Design review of a minibinder against a Dictyostelia uS4 domain protein

The surface covered by the binder was a largely helical face of the target, where nonpolar side chains lay among charged ones, bordered by loops. The target was the small ribosomal subunit protein uS4 N-terminal domain-containing protein from Dictyostelia, possibly a single domain of it. All structures and outcomes described here were computed, and none was measured.

Target sequence: MRPLKYHEQKLLKKTNFQHYRRENQKDVVNIGKFGLKGKEEYSQYTKLVLQYKKVLNEISDLDDKDPVKQKLLNDLADKLYNMGVIDLKQPSELVKVNAASFCRRRAVVMLVKKKFAEHLTQSFGLLSHGHIRIGPEVIQDPALIITRKSEDLLTWVNGSMKKKVQEYNGILDDYDLNN

Starting binder, 65 residues: MDDQEELMEEAKELYEEFKEEMEEEEEDDDGDGDRRRRRSRRVIRIFLAFFQVMERLDAFANSFQ

Structure prediction before any mutation:
């Protein structure tokens, strides 16, 4: 194991060790929870959030009476609301945004939330086999961010697949009765 | 072509549009040229950063809309 510089290692050990360890555990939990390929994919979300927070801070430093401040805050809130990242179209929601906020809008996660699938494994299967569409377009990318408009257009490619899943669950529920 | 230069030009266009709106409200304010220039450069930098974030958000949304 290649050590850090001696002084850096000592400082990390005393002051930042618990913070560093907790942060890594949180990342591992989120990677599994949102069906990410690994830490590199998750870092794309955290980099986006970092860039976003820097811009939010610069906008927040503007004078409250400056009409530019209100315009930019409202435009950010409108954008994030339409993406589904925030639940209310209000500037107060902007500070609550984190990597998990974007990860929750991944197609694979949204299918579980919308009850097209019971769990992530099934959701990945539905997407990979082309059973899901948004409007006229079949989607297969589990990382696709589902906006609020796309969410309304999210449906089965073939309505009979929906019926087959319902019948399978019904057959399982009735199995002991029909033996 | 440098993507940063394209974004900077777009930020300047947004700033000029906003400045025209402000001039309709501030027609007789001619004494603050140096402050206006410093505010203009600051606003342009903020619009550039804002535009870059908005573009990254669109890329994540995968432009179905």
């Amino acid at each position: 194991m290649r050590p850090l510089k001696y002084h850096e290692q000592k400082l990390l050990k005393k002051t930042n060790f618990q913070h560093y360890r907790r942060e890594n555990q949180k990342d591992v939990v989120n990677i599994g929870k949102f069906g990410l390929k690994g830490k590199e994919e998750y870092s794309q979300y955290t980099k986006l959030v970092l860039q976003y927070k820097k811009v939010l801070n610069e906008i927040s430093d503007l004078d409250d009476k400056d009409p530019v401040k209100q315009k930019l805050l409202n435009d950010l809130a409108d954008k994030l609301y339409n993406m589904g990242v925030i639940d209310l179209k209000q500037p107060s929601e902007l500070v609550k945004v984190n990597a998990a906020s974007f990860c929750r809008r991944r197609a694979v996660v949204m299918l579980v939330k919308k009850k097209f699938a019971e769990h992530l494994t099934q959701s990945f299967g539905l997407l990979s086999h082309g059973h899901i569409r948004i409007g006229p377009e079949v989607i297969q990318d589990p990382a696709l961010i589902i906006t609020r408009k796309s969410e309304d257009l999210l449906t089965w490619v073939n309505g009979s697949m929906k019926k087959k899943v319902q019948e399978y669950n019904g057959i399982l529920d009735d199995y002991d009765l029909n033996n | 072509m440098d993507d940063q230069e394209e974004l900077m030009e777009e930020a300047k266009e947004l700033y000029e549009e906003f400045k025209e709106e402000m001039e309709e409200e501030e027609e007789d304010d001619d004494g603050d040229g140096d402050r206006r220039r410093r505010r203009s450069r600051r606003v342009i930098r903020i619009f550039l950063a804002f535009f870059q974030v908005m573009e990254r958000l669109d890329a994540f949304a995968n432009s179905f809309q």

The binder began with its second helix making nearly all the contacts. Each variant was made from, and compared with, the best design up to that point, called the parent sequence.

With D3E, I46L and F50H, predicted binding held about steady. Binder position 3, in the first helix, stayed off the target. In the second helix, L46 kept the contact with target L62 and added E58, I59 and L72. H50 lay against target L72, D75 and L76 as phenylalanine had, and hydrogen-bonded to the L72 backbone. These gains may have offset a more polar ring among leucines. The parent sequence was kept.

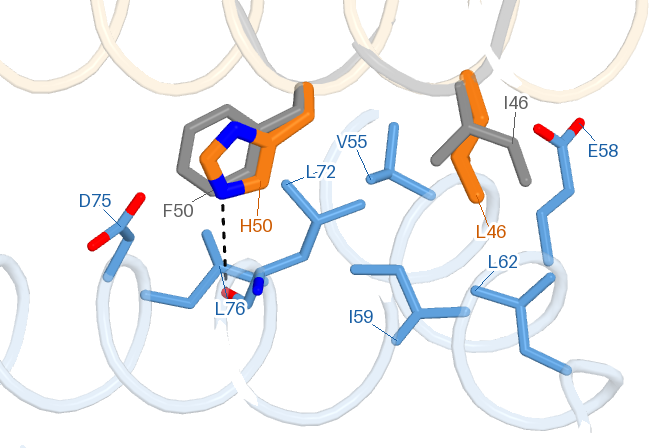
F50H and I46L near target E58, I59, L62, L72, D75 and L76, with old side chains gray, new ones orange and target residues blue. Only one of the repeated predictions is pictured each time, with dashes for its possible hydrogen bonds; the text goes by what most predictions agree on, which may be fewer bonds.

Once F47Q and F50Y were introduced, the design became a far weaker binder in prediction, with no reliable placement on the target. The two phenylalanines had covered target V68, L72 and L76. An amide and a hydroxyl are costly to bury, which probably suited this greasy patch poorly.

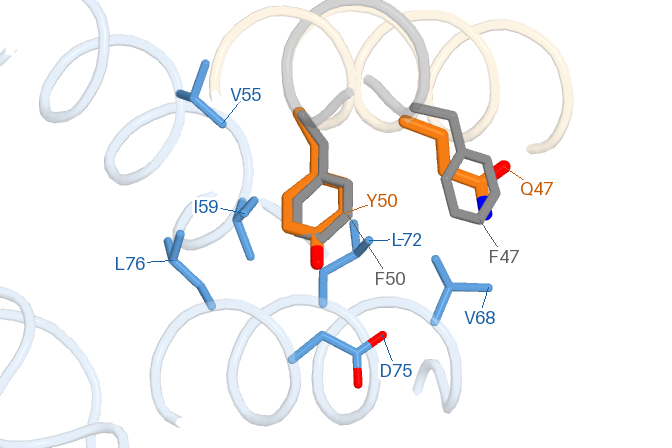
F50Y and F47Q near target V68, L72, D75 and L76.

Given A49M, V53E and F60Y, the modelled hold on the target loosened sharply, and the binding position became uncertain. In the binder's second helix, A49 had only grazed target V55 and E58, V53 had sat against Q51, Y52 and V55, and F60 against Y45, L48 and I145. Burying a charge at position 53 was one plausible cause.

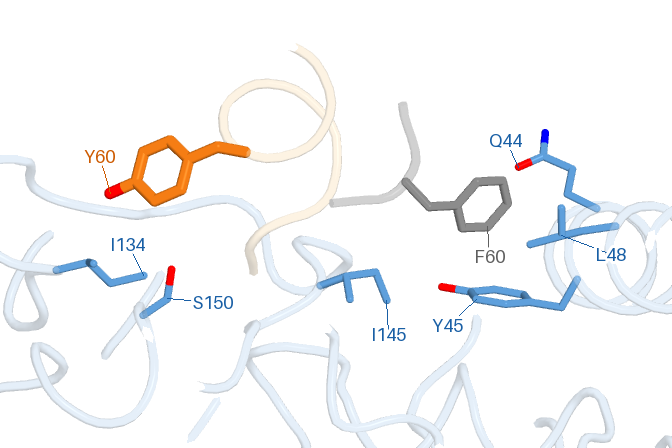
F60Y, overlaid on the earlier design's pose, near target Q44, Y45, L48 and I145.

The takeaway for F18K and L57I was that predicted binding deteriorated. Lysine in the first helix gave up the contacts of F18 with target P67 and V68. Binder L57 had reached into a pocket of target L48, K79, L80, M83 and F102, whereas isoleucine met only L48 and M83. Branching near the backbone may have kept it from filling that space.

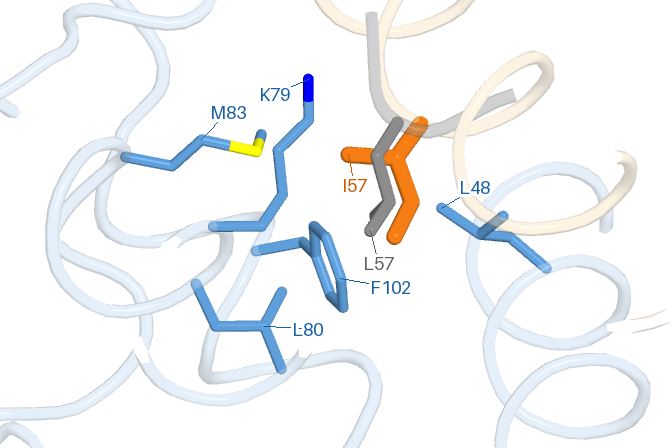
L57I near target L48, K79, L80, M83 and F102.

Introducing I46F, L57M and Q65A made for a weaker predicted binder, which could not be placed with confidence. Binder I46 had touched target L62, L57 had occupied the pocket, and the terminal Q65 had made no lasting contact. The two interface residues stayed hydrophobic, so shape may have mattered, but there were no new contacts to judge by.

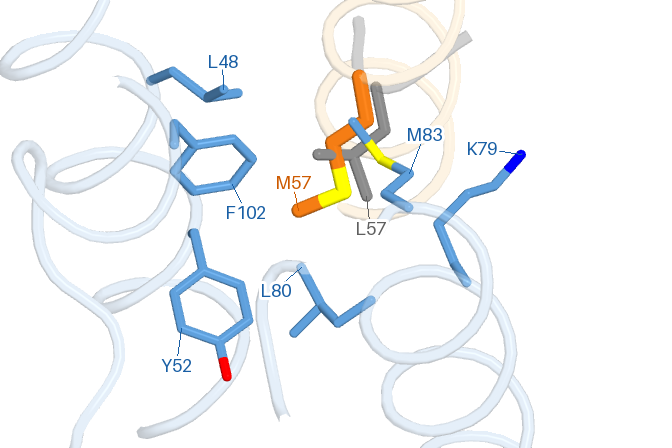
L57M near target L48, Y52, K79, L80, M83 and F102.

With F18H, M54P and L57F present, the predicted hold loosened greatly, and no dependable complex emerged. The changes replaced the binder residues facing target P67 and V68, K79, and the pocket, respectively. Proline lacks the backbone NH that a helix needs, so M54P was a likely culprit, though it was not tested alone.

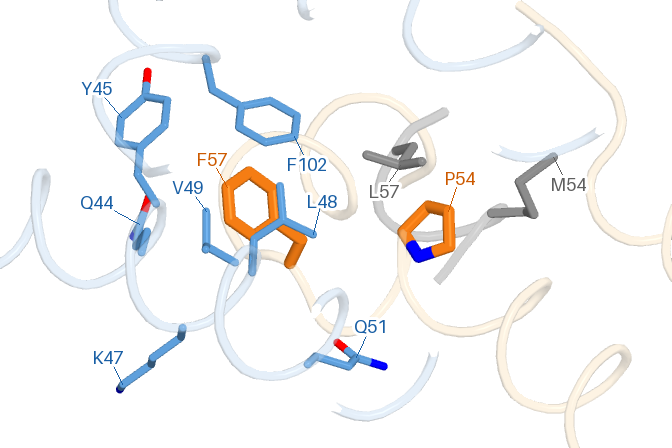
L57F and M54P, overlaid on the earlier design's pose, near target Y45, L48, Q51 and F102.

For L57F, A61V and F64E, predicted binding improved. Binder F57 kept all the leucine's pocket contacts and added target Y52. V61 extended from target M83 to I145 and T147, while position 64, in the tail, made no stable contact before or after. Binder F60 also gained a backbone hydrogen bond with target I145. Larger nonpolar side chains seemed to fill this end of the site better, and the variant became the parent sequence.

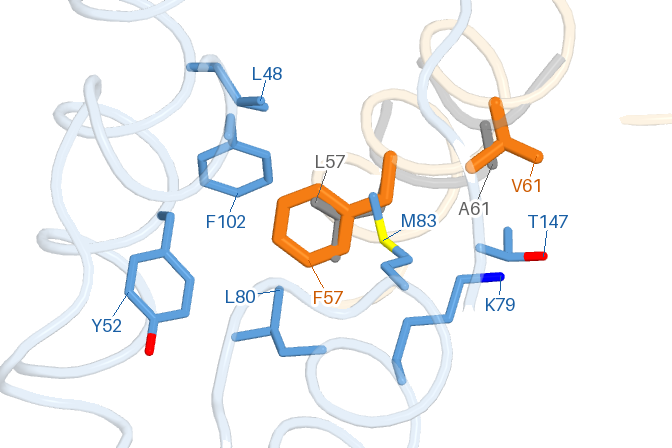
L57F and A61V near target L48, Y52, L80, M83, F102 and T147.

Once E6R, E9R and R56L were added, the binder was predicted to be tighter. R56 had leaned on target L48 and hydrogen-bonded to Q51. Leucine gave up that bond but met target E8 and L12 as well as L48, plausibly a better match for those leucines. The new arginines in the first helix made no persistent contact, although nearby binder L7 reached target D78 and binder E10 paired with target K71. All three changes were carried forward.

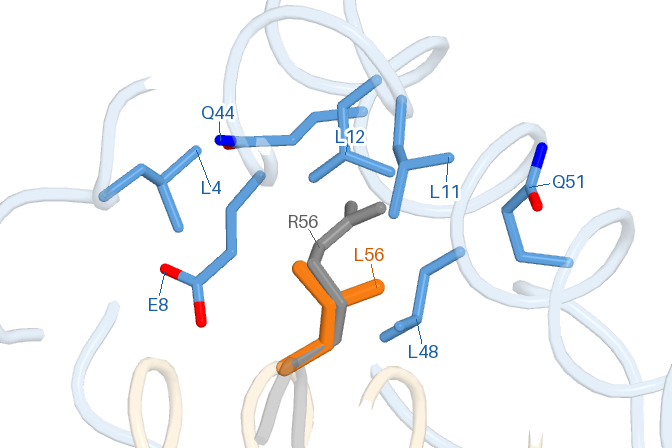
R56L near target E8, L12, L48 and Q51.

When F47H, Q52N and E64K were present, the computed hold loosened. Binder H47 kept target L72 but lost V68, N52 still touched target L11, and K64 traded target P3 for a glancing contact with R2. The first helix also lost its contacts with target V68, K71 and D78. The smaller, more polar ring at position 47 may have covered its patch less well.

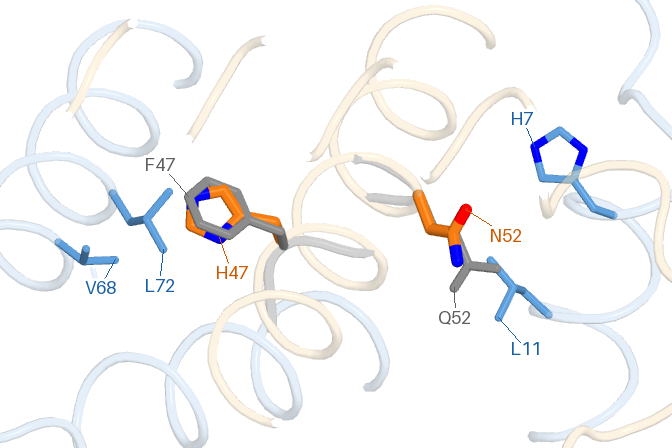
F47H and Q52N near target L11, V68 and L72.

The result for Q4R, F57H and E64G was a steep fall in predicted binding, without a trustworthy pose. Binder Q4 had lain at the fringe of target D78, K79 and N82, and E64 against P3. F57H put a polar ring where phenylalanine had filled the largely nonpolar pocket, which seemed the likeliest cause.

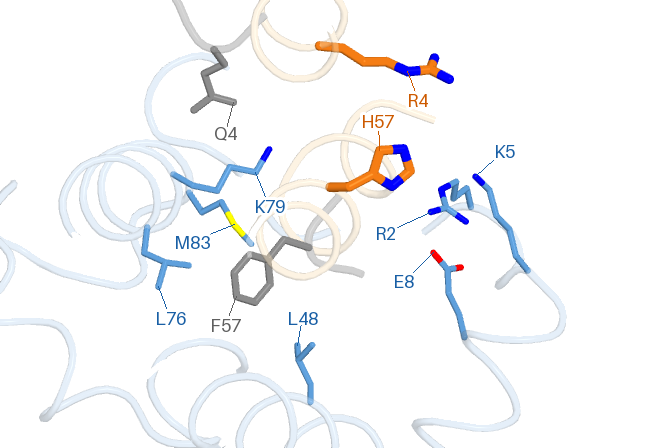
F57H and Q4R, overlaid on the earlier design's pose, near target R2, L48, K79 and M83.

After I46M, L56M and F60N, the design was predicted to be a much weaker binder, and its position was unresolved. Binder I46 had contacted target E58 and L62, and L56 had contacted E8, L12 and L48. F60 had spanned target M1, L12, Q44, Y45, L48 and I145, a broad surface that a small, polar asparagine probably could not cover.

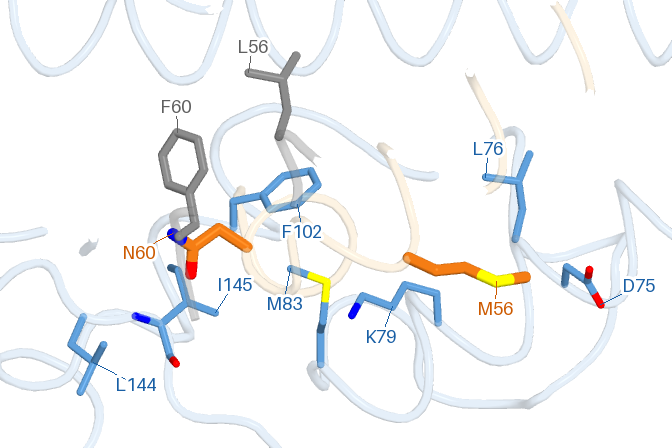
F60N and L56M, overlaid on the earlier design's pose, near target M83, F102, L144 and I145.

With R42Q and Q52P in the second helix, the predicted grip slackened. Binder R42 had hydrogen-bonded to the backbone of target D61, while glutamine only rested against L62. P52 lost the contact with target L11 and may have distorted the helix. The first helix again lost target K71 and D78.

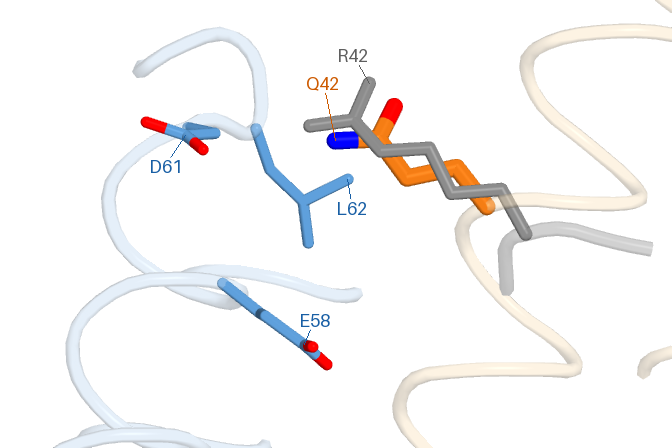
R42Q near target E58, D61 and L62.

The takeaway for L7I and L14F, both in the first helix, was better predicted binding. Binder I7 touched target D75 and K79 in addition to D78. L14 had hardly reached target V68, but the larger F14 lay across P67, V68 and K71. Binder D3 gained a hydrogen bond to target N82 and a salt bridge with K149, and binder R6 paired with target D78, although the salt bridge from binder E10 to target K71 was lost. The first helix appeared better seated, and this became the parent sequence.

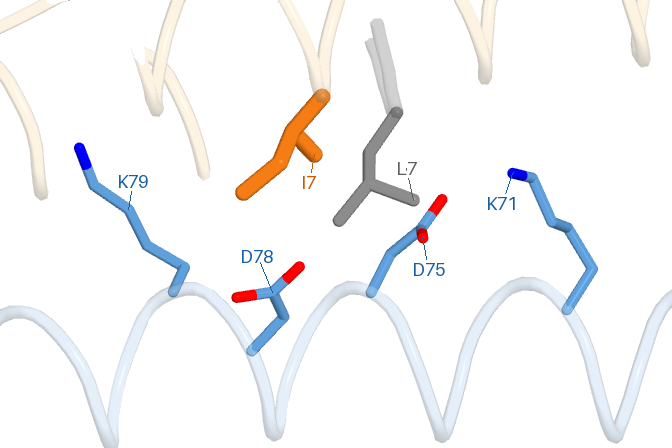
L7I near target K71, D75, D78 and K79.

Once E21I and F60L were introduced, the binder became far weaker in the model. I21, in the first helix, made a new contact with target P67. L60 kept the backbone bond to target I145 and reached F102, but left Q44, Y45 and L48, suggesting that leucine could not stand in for the ring. Binder D3 and Q4 also lost their polar links to target N82, K149 and K79.

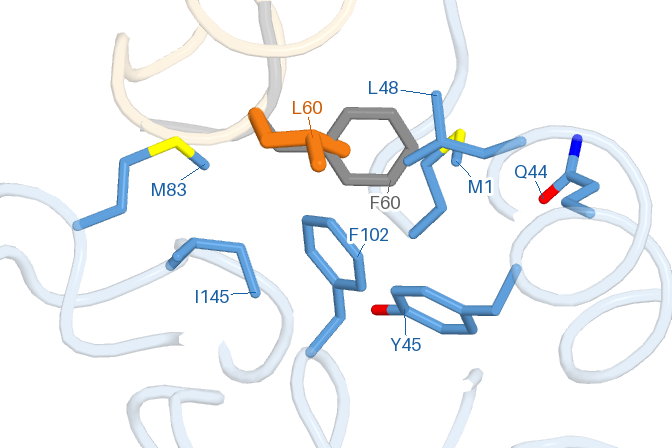
F60L near target Q44, Y45, L48, F102 and I145.

Given F14L, F50H and F60L, the predicted hold loosened greatly. Binder L14 merely brushed target K71, and H50 kept target L72 and L76 but lost D75. L60 retained target L48 this time and added M83 and F102, yet again missed Q44 and Y45. The D3 and Q4 links also disappeared. Removing three phenyl rings probably left too little nonpolar cover.

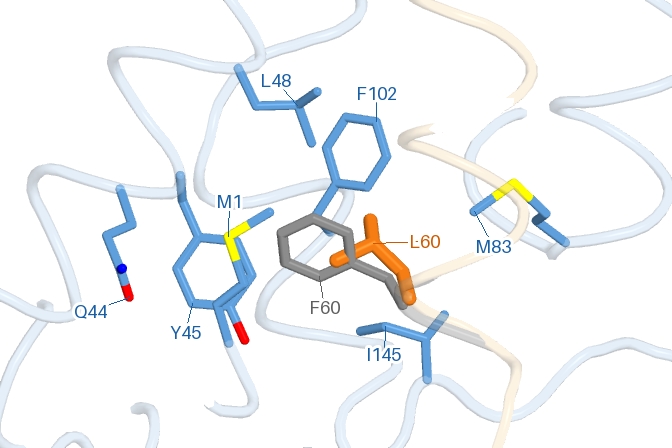
F60L near target Q44, Y45, L48, M83 and I145.

For I7F and F50H, predicted binding deteriorated severely. Binder F7 made none of the isoleucine's contacts with target D75, D78 and K79, perhaps because it was too bulky, and the D3 and Q4 links were lost. H50 touched target L72 and L76 without the hydrogen bond it had made in the first variant.

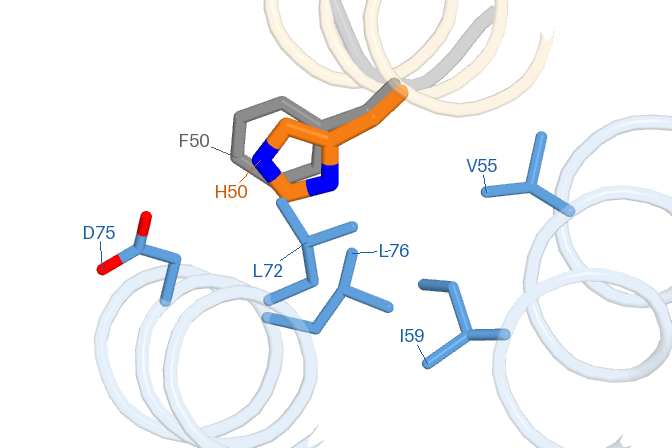
F50H near target L72, D75 and L76.

Introducing A49K and F50H gave a far weaker predicted binder. K49 formed a salt bridge with target E58, where alanine had only skimmed V55. H50 again lost target D75 and made no hydrogen bond, and binder D3 and Q4 shifted toward target K5 and H7. Histidine may have been tolerable only with its hydrogen bond or with L46 nearby, but no variant separated these possibilities.

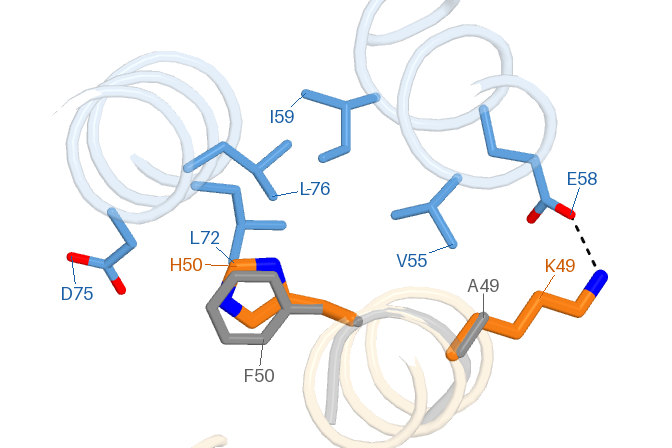
F50H and A49K near target V55, E58, L72, D75 and L76.

With R42K, I46N and F57L present, the modelled hold loosened drastically, leaving no credible pose. Binder R42 had made only slight contact with target D61 and L62. I46N put a polar group where isoleucine had met target E58 and L62, and F57L shrank the pocket residue. Since the starting design had docked with L57, that reversion alone seemed unlikely to explain the lost pose.

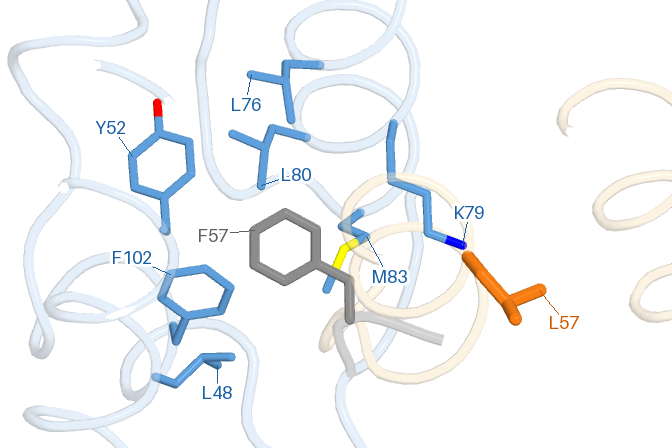
F57L, overlaid on the earlier design's pose, near target L48, Y52, L80, M83 and F102.

The best design overall was the variant that introduced L7I and L14F, which also carried E6R, E9R, R56L, L57F, A61V and F64E. It was predicted to bind far better than the starting design, with a confidently modelled interface.

Final binder: MDDQERIMREAKEFYEEFKEEMEEEEEDDDGDGDRRRRRSRRVIRIFLAFFQVMELFDAFVNSEQ

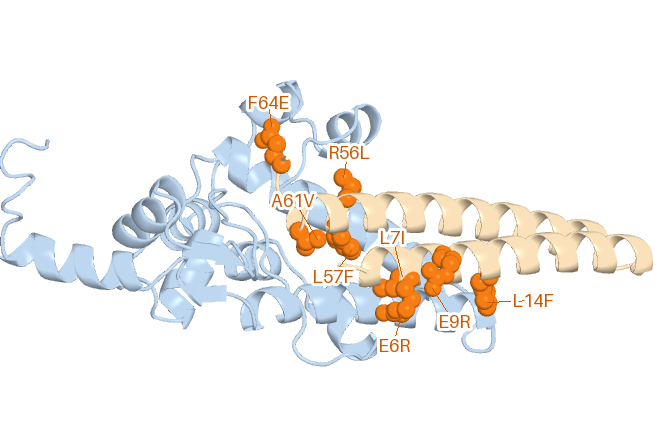
The whole final complex, with the target pale blue, the binder pale orange and side chains that differ from the start as orange spheres.

Changes always came in groups, so the preferences at single positions remained inferences. The predictions favored a continuous nonpolar face on the binder's second helix. This meant phenylalanine at 57 in the pocket around target Y52, L80, M83 and F102, phenylalanine at 60 against target Y45, L48 and I145, and phenylalanines at 47 and 50 over target V68, L72 and L76. Aliphatic side chains suited 46, 53, 56 and 61. On the first helix, the predictions favored isoleucine at 7 and phenylalanine at 14, with polar links from binder D3, Q4 and R6 to target N82, K149, K79 and D78 along the rim. They generally disfavored polar or charged replacements on the nonpolar face, leucine at 60, a bulky ring at 7 and proline within the second helix.